Mutating a minibinder against a WYL domain-containing protein

The target was a WYL domain-containing protein from Pseudomonadota.

Target sequence: MVTLPRNQTEAVIDRRSDVQDERLERVARLLIWEGRLSRARLMELFGLSGTRASEWLKEFREARPDWVEWDSRLRSLVTTPAAYRAIESSDMAAVELMGGAEPDIGVLDGDSALVLSWDFSRVSPYIFSRLRLAIKDGVRIGFNYSSMSRPSVHARVIEPHSIIRAGRRWHVRGYCVERRDFRDFVLGRMSDVLLTEQVSSHRSTDDAKWNRSVKVRLVAHPALSAEQMQLVRREYFAGTAARSTTCRGPLVPYFIQELRAATDVERQLPPDYQLALDNKEECKEWLFPT

Starting binder sequence: MKRYNTDDILKEWKEFSDFQIKILFKLLADEILKVVGDKYKDVIEKAYKIHFSDKVTEKQAEELFDEIEKIVEKARKEGKEIKLVVYK

Backbone model:
């Protein structure tokens, strides 16, 4: 799962405080996940001068003296047990520091950890950039497209409003001029993109389905044993019987698919499905047909 | 990213892929309909038909761009602009 950018809200931010906090957070994340951090490691990862890397280490040591010890032989900061104890006891700081409860392997050296990122539906930066520009400028965009229901290549014109990473694929949602409705398009199925200056007539606020919030409640799969249910509850729910979240309607099926939650507990069974959708009637209109 | 206005499109359309040409015909037809109405219904319908077709030949494209060029020129004489800008 890709961690969301920290700029999800475009709030006015104190740039001086934000820069220092961001640097300390990046160093903390490295230290927590790698266990130690040298000047050379910072120079490698961030392209810093030796002087700048030394300054970053010094600043972190001064900000969080109980989290690290200097090891002169290794010429590194090394994390202490107190650092990990502090993370476990801090609700908000732990979540932010952990990057949404997933390691940021892009900052780790990669020798000791591997992220499987076999996204076979590759996304062209060209296509992505043109879609992003069309959204930012509020203009129409054309492209060639194929779908599973209509696999022949055909031209489309859309008024895009959102690019979405879901189900390990990138989608764009927008008003399809030919279909006269809002639809999702898989970026990997696009080619021959043509950005226009034609102003879009439909915005995200016009997308009724997109503006519907849906509660999704997950539980441990009912076919699990009591011991298996407790394991799942500890792993996914911090020990509680259920977990709920709110999701835009069109995103509900992607969310359920990513968690492999059963929507039909009679057919979708453990071990493949260890979670189940508890409020199926509230989610029913959003689920993919069976 | 190269900018093409209506005149650039009419002069340089061979630089676009076959699929981009189909998109251009839809966009130009939409602008013709908006600016001058369905006065040129036959040309508009031909453009939409090519847009939805599987294949466009160079001969089909040249003939239709020539028809559209005449419409653009005639609209200008009446003080109307069929304006399209795209980026490739």
């Amino acid at each position: 799962m890709v961690t969301l950018p920290r700029n999800q809200t475009e709030a006015v931010i104190d740039r001086r405080s934000d820069v220092q906090d961001e640097r300390l957070e990046r160093v903390a994340r490295l230290l927590i996940w790698e266990g130690r951090l040298s000047r050379a490691r910072l120079m490698e990862l961030f392209g810093l001068s030796g002087t700048r890397a030394s300054e970053w280490l010094k600043e972190f040591r001064e900000a969080r003296p109980d989290w690290v010890e200097w090891d002169s032989r290794l010429r590194s900061l090394v994390t202490t047990p107190a650092a990990y104890r502090a993370i476990e006891s801090s609700d908000m700081a732990a979540v932010e520091l952990m990057g949404g409860a997933e390691p940021d392997i892009g900052v780790l050296d990669g020798d000791s950890a591997l992220v499987l990122s076999w996204d076979f539906s590759r996304v062209s930066p060209y296509i992505f950039s043109r879609l992003r520009l069309a959204i930012k400028d509020g203009v129409r965009i054309g492209f060639n497209y194929s779908s599973m229901s209509r696999p022949s290549v055909h031209a489309r014109v859309i008024e895009p409003h959102s690019i979405i990473r879901a189900g390990r694929r990138w989608h764009v949602r927008g008003y399809c001029v030919e279909r006269r409705d809002f639809r999702d398009f898989v970026l990997g199925r696009m080619s021959d993109v043509l950005l226009t200056e034609q102003v879009s007539s439909h915005r995200s606020t016009d997308d009724a389905k997109w503006n519907r919030s849906v509660k999704v409640r997950l539980v441990a799969h009912p076919a699990l044993s009591a011991e298996q249910m407790q394991l799942v509850r500890r792993e996914y729910f911090a020990g509680t019987a259920a977990r709920s979240t709110t999701c835009r309607g069109p995103l509900v099926p992607y969310f359920i698919q990513e968690l492999r939650a059963a929507t039909d507990v009679e057919r979708q069974l453990p071990p493949d499905y260890q979670l189940a959708l508890d409020n199926k009637e509230e989610c029913k209109e959003w689920l993919f047909p069976t | 990213m190269k900018r093409y206005n209506t005149d650039d499109i009419l002069k340089e359309w061979k630089e676009f892929s076959d699929f981009q040409i189909k998109i251009l015909f839809k966009l130009l037809a939409d602008e013709i309909l908006k600016v001058v109405g369905d006065k040129y219904k036959d040309v508009i319908e031909k453009a939409y038909k090519i847009h939805f077709s599987d294949k466009v030949t160079e001969k089909q494209a040249e003939e239709l761009f020539d028809e559209i060029e005449k419409i653009v020129e005639k609209a200008r004489k009446e003080g109307k602009e069929i304006k399209l800008v795209v980026y490739k």

Every structure and outcome described here was predicted by a model, and none was measured.

The first candidate, R3P, merited a look because it left predicted binding about level with the starting design, which remained the reference. Binder R3, in the first strand, had formed a salt bridge with target E197, whereas proline made no lasting contact. Binder Q20 and K26 also lost some packing, but a new backbone hydrogen bond between binder K88 and target Y126 may have compensated.

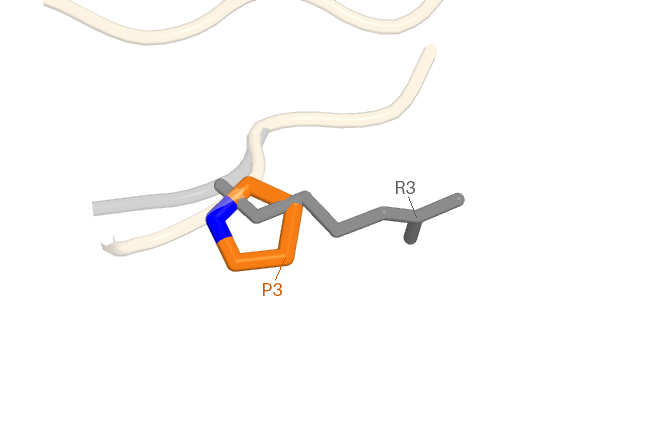
R3P, with the old side chain gray and the new one orange; target residues, blue in close-ups, are too distant to appear here. These views use one predicted model apiece and draw its polar contacts as dashes; the text follows the consensus of the predictions, so the two can differ.

Assessed against the target, the Q20Y, I23Y and V85Y candidate was predicted to bind less strongly than the reference. In the binder's second helix, Q20 had rested against target D192, and I23 among target G142, F143, A155 and L194. Binder V85 had paired its backbone with target E197. No reliable pose emerged, so crowding by the tyrosines was only a possible explanation.

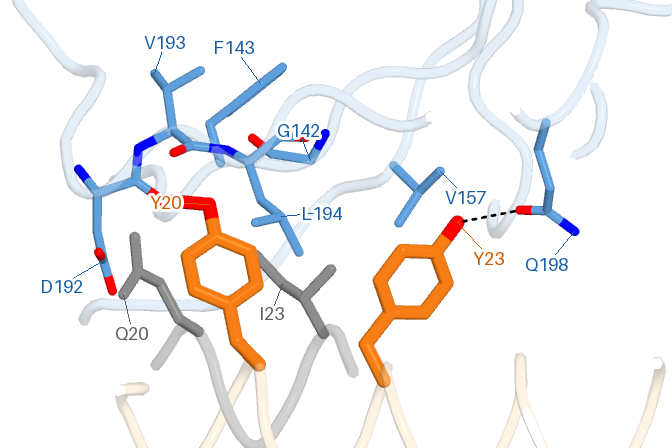
Q20Y and I23Y near target G142, F143, D192 and L194.

After M1Q, I23W and K26H, modelled binding moved downward from the reference. Binder M1 had touched target R130 and L195, and K26, in the second helix, had lain against target V157, V177 and E178. Tryptophan may have been too bulky for the I23 site, but the pose was uncertain and no mutation could be singled out.

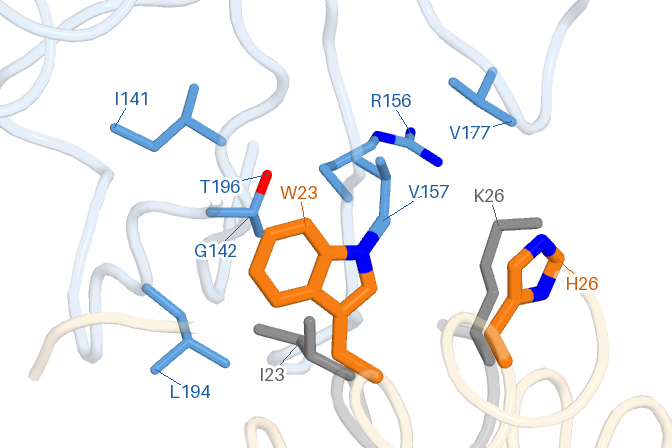
I23W and K26H near target G142, V157, V177 and L194.

Modelled with the target, the L27H, L84Q and V85K candidate seemed a far weaker binder than the reference. Binder L27, in the second helix, had contacted target V157, while loop residues L84 and V85 had met target Q198 and E197, respectively. All three became more polar, which might have loosened that packing, although the model found no convincing arrangement to inspect.

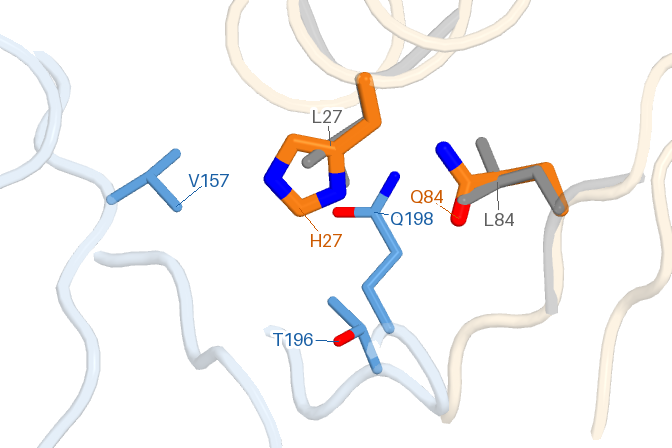
L27H and L84Q, overlaid on the earlier pose, near target V157, T196 and Q198.

The combination of Q20Y, V85T and Y87R was of interest because it greatly impaired predicted binding. Y87, in the binder's second strand, had paired its backbone with target L195, packed against L195 and E197, and hydrogen-bonded to E197. Flexible, charged arginine may have been a poor substitute for its ring, but the candidate had no dependable pose, and the other mutations could have contributed.

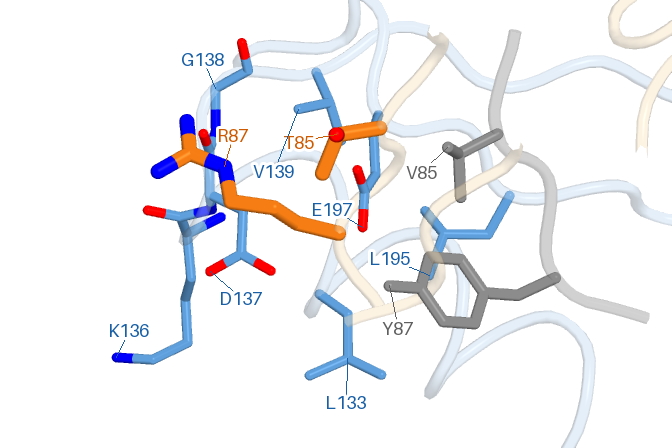
Y87R and V85T, overlaid on the earlier pose, near target L133, L195 and E197.

When S17R, L84H and V85K were assessed together, computed binding was much weaker than that of the reference. Binder S17, in a loop, had only grazed target D192. The complex could not be placed with confidence, but the repeated loss on replacing L84 and V85 suggested that their packing beside target Q198 and E197 mattered.

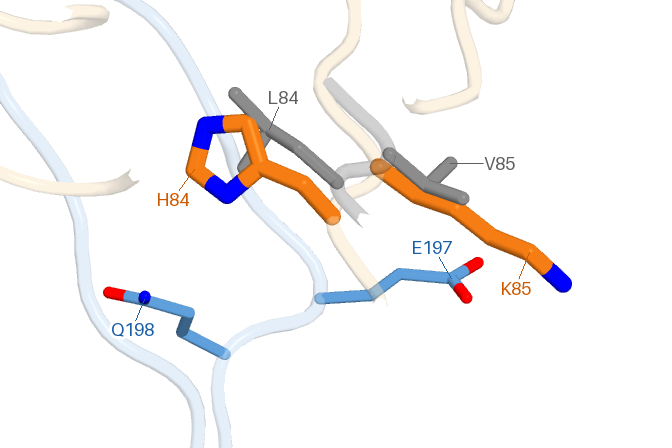
V85K and L84H beside target E197 and Q198.

According to the model, S17F, L27S and Y87K sent binding steeply downward. Serine shortened the side chain that had reached target V157, and lysine removed the ring that had lain on target L195 and E197. Lost packing was a plausible cause, though no trustworthy structure was available to separate these effects from that of S17F.

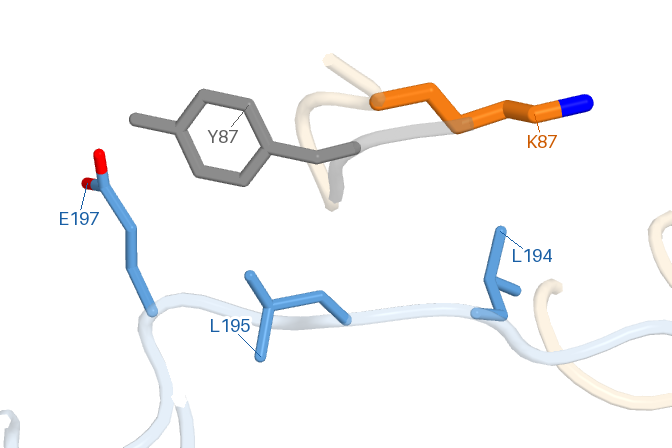
Y87K, overlaid on the earlier pose, near target L194, L195 and E197.

The M1V, R3K and I23R candidate appeared, in the model, to bind far more weakly than the reference. Valine shortened the binder's first residue, and lysine kept the positive charge near target E197. Arginine brought a long, charged side chain to the largely nonpolar site around target G142 and F143. The pose was unresolved, but every larger replacement for binder I23 had now accompanied a loss, hinting at limited room.

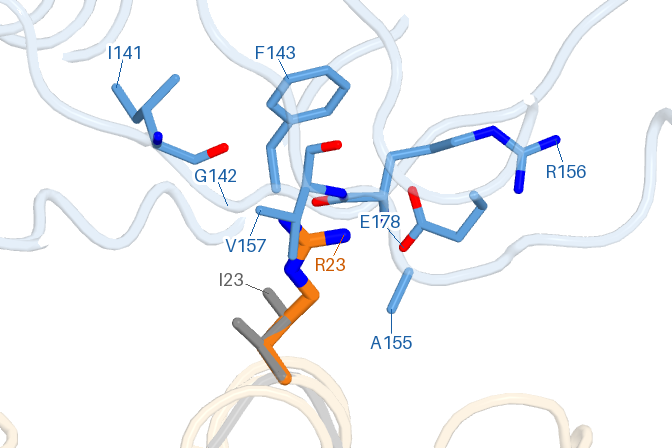
I23R, overlaid on the earlier pose, near target G142, F143, A155 and V157.

K26Y deserved attention because it greatly improved predicted binding, and this candidate became the reference. Lysine had contacted target V157, V177 and E178, whereas tyrosine settled on V177. Binder L27 gained a backbone hydrogen bond with target Q198, binder K88 met target L194, and binder L84 lost its contact with Q198. This mutation alone produced the gain, perhaps because an aromatic ring suited the nonpolar valine surface better than lysine did.

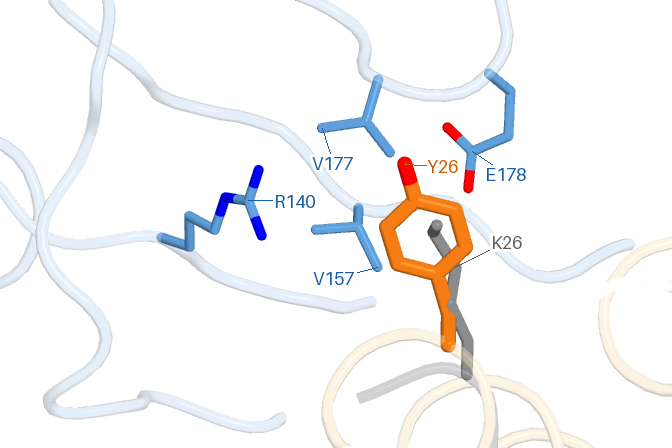
K26Y near target R140, V157, V177 and E178.

On assessment, a candidate adding L27N, F52Y and K88Q was predicted to bind about as strongly as the K26Y reference, and it was not kept. Binder N27 exchanged leucine's contacts with target V157 and Q198 for a hydrogen bond to target R140, while binder residues 83 to 85 engaged Q198. Y52, in the binder's third helix, retained the packing against target E178, and binder Q88 only brushed target Y126 and L194. Gains and losses apparently balanced.

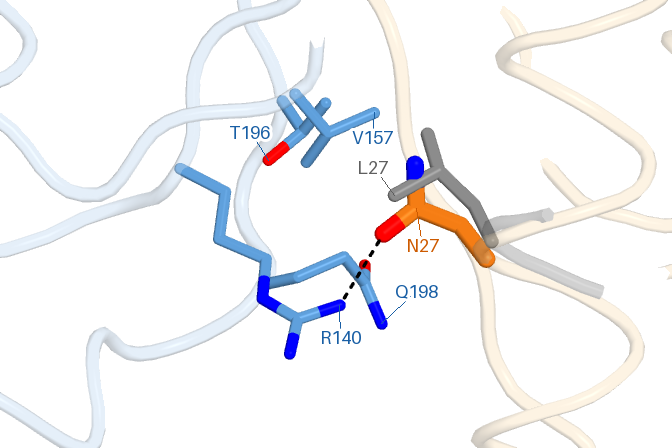
L27N, from the triple mutant, near target R140, V157, T196 and Q198.

With L27N alone, modelled binding moved neither appreciably up nor down, and the reference stood. The hydrogen bond to target R140 and the loop contacts with target Q198 reappeared, while binder Q20 and K88 lost their packing against target D192 and L194, respectively. Position 27 thus seemed to accept either nonpolar packing or a suitable polar contact.

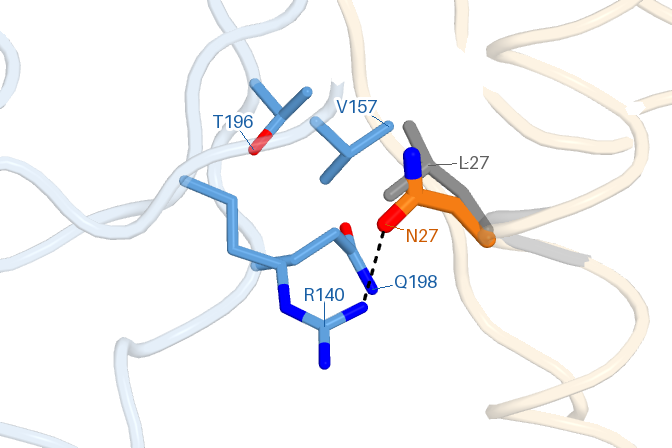
L27N, with the old binder overlaid on the new pose, near target R140, V157 and Q198.

The R3N candidate, modelled in complex, looked a weaker binder than the reference. Short, neutral asparagine lost the salt bridge to target E197, and binder K88 came away from target L194. R3P had lost the same bridge without penalty in the starting design, so the bridge alone did not explain the result.

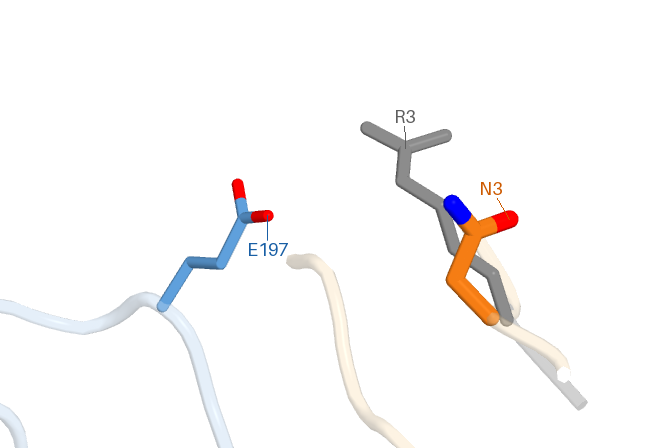
R3N beside target E197.

F19A, F52Y and K88Q were worth examining because together they improved predicted binding, and all three joined K26Y in the reference. Binder F19, in the second helix, had touched target N144 and V153; alanine kept only N144. Binder Y52 still met target E178, and Q88 largely withdrew from target L194. These contacts did not explain the gain. F52Y and K88Q had made little difference alongside L27N, but F19A was never tried alone, so the credit stayed with the group.

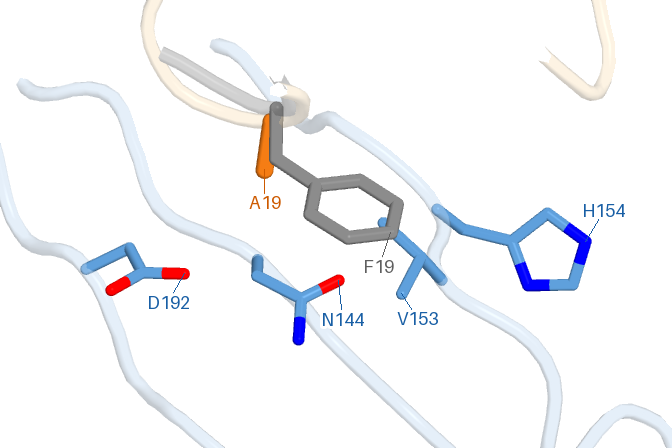
F19A near target N144, V153, H154 and D192.

Assessed next, the K22L, L27N and V36S candidate was predicted to bind more strongly than the reference and replaced it. All three mutations lay in the binder's second helix. L22 contacted target A155 as lysine had, perhaps with a better nonpolar match. N27 again hydrogen-bonded to target R140, and position 36 made no persistent contact before or after. Binder M1, I23 and D54 gained packing against target L133, V157 and H154, respectively. L27N alone had been neutral earlier, and no single mutation could claim the improvement.

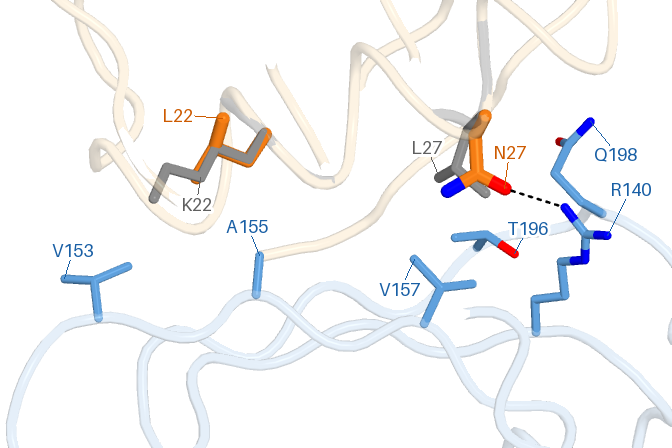
L27N and K22L, with the old binder overlaid on the new pose, near target R140, A155 and V157.

After S17M, D30Y and K83M, computed binding fell far below the reference, and the mutations were discarded. Binder S17 had hydrogen-bonded to target D192, binder D30 had formed a salt bridge with target R140, and binder K83 had made a backbone hydrogen bond with target Q198. Removing the serine hydroxyl and aspartate charge may have been costly, but no reliable pose supported that inference.

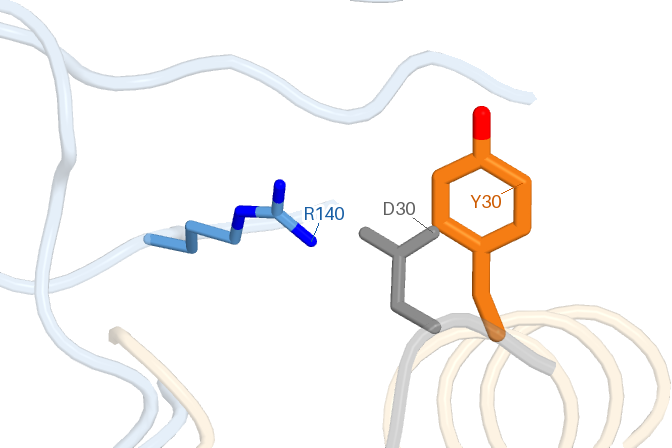
D30Y, overlaid on the earlier pose, beside target R140.

The best design therefore carried F19A, K22L, K26Y, L27N, V36S, F52Y and K88Q. It had a confidently modelled interface and was predicted to bind far better than the starting design.

Final binder sequence: MKRYNTDDILKEWKEFSDAQILILFYNLADEILKVSGDKYKDVIEKAYKIHYSDKVTEKQAEELFDEIEKIVEKARKEGKEIKLVVYQ

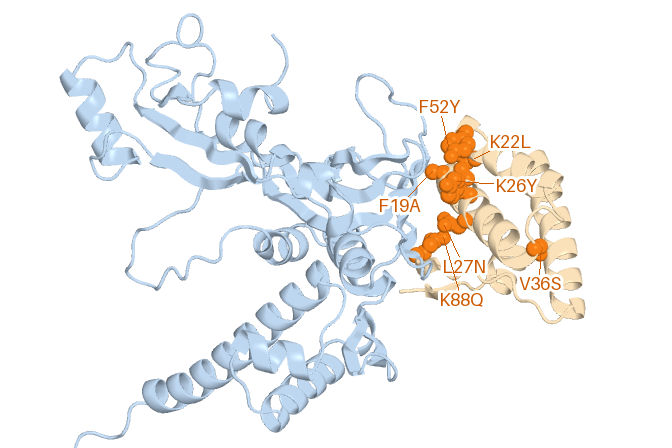
The final complex, with the target pale blue, the binder pale orange and the mutated side chains shown as orange spheres.

Overall, the predictions favored a binder helix that laid nonpolar side chains across the target's strands: L22 on target A155, I23 on G142, F143, V157 and L194, and L24 on L194. The clearest preference was for tyrosine over lysine at binder position 26, beside target V177. Polar partners surrounded this patch, with binder N27 and D30 facing target R140, and binder S17 and Q20 facing target D192. Alongside the helix, binder residues 84 to 87 supplied aliphatic and aromatic packing and backbone pairing with target L195 and E197.

Alanine sufficed at binder position 19, and position 27 accepted leucine or asparagine. The predictions disfavored bulky or charged residues at 23, polar replacements at 84 and 85, basic residues in place of Y87, and loss of the acid at 30, although each of these cautions came from candidates carrying several mutations.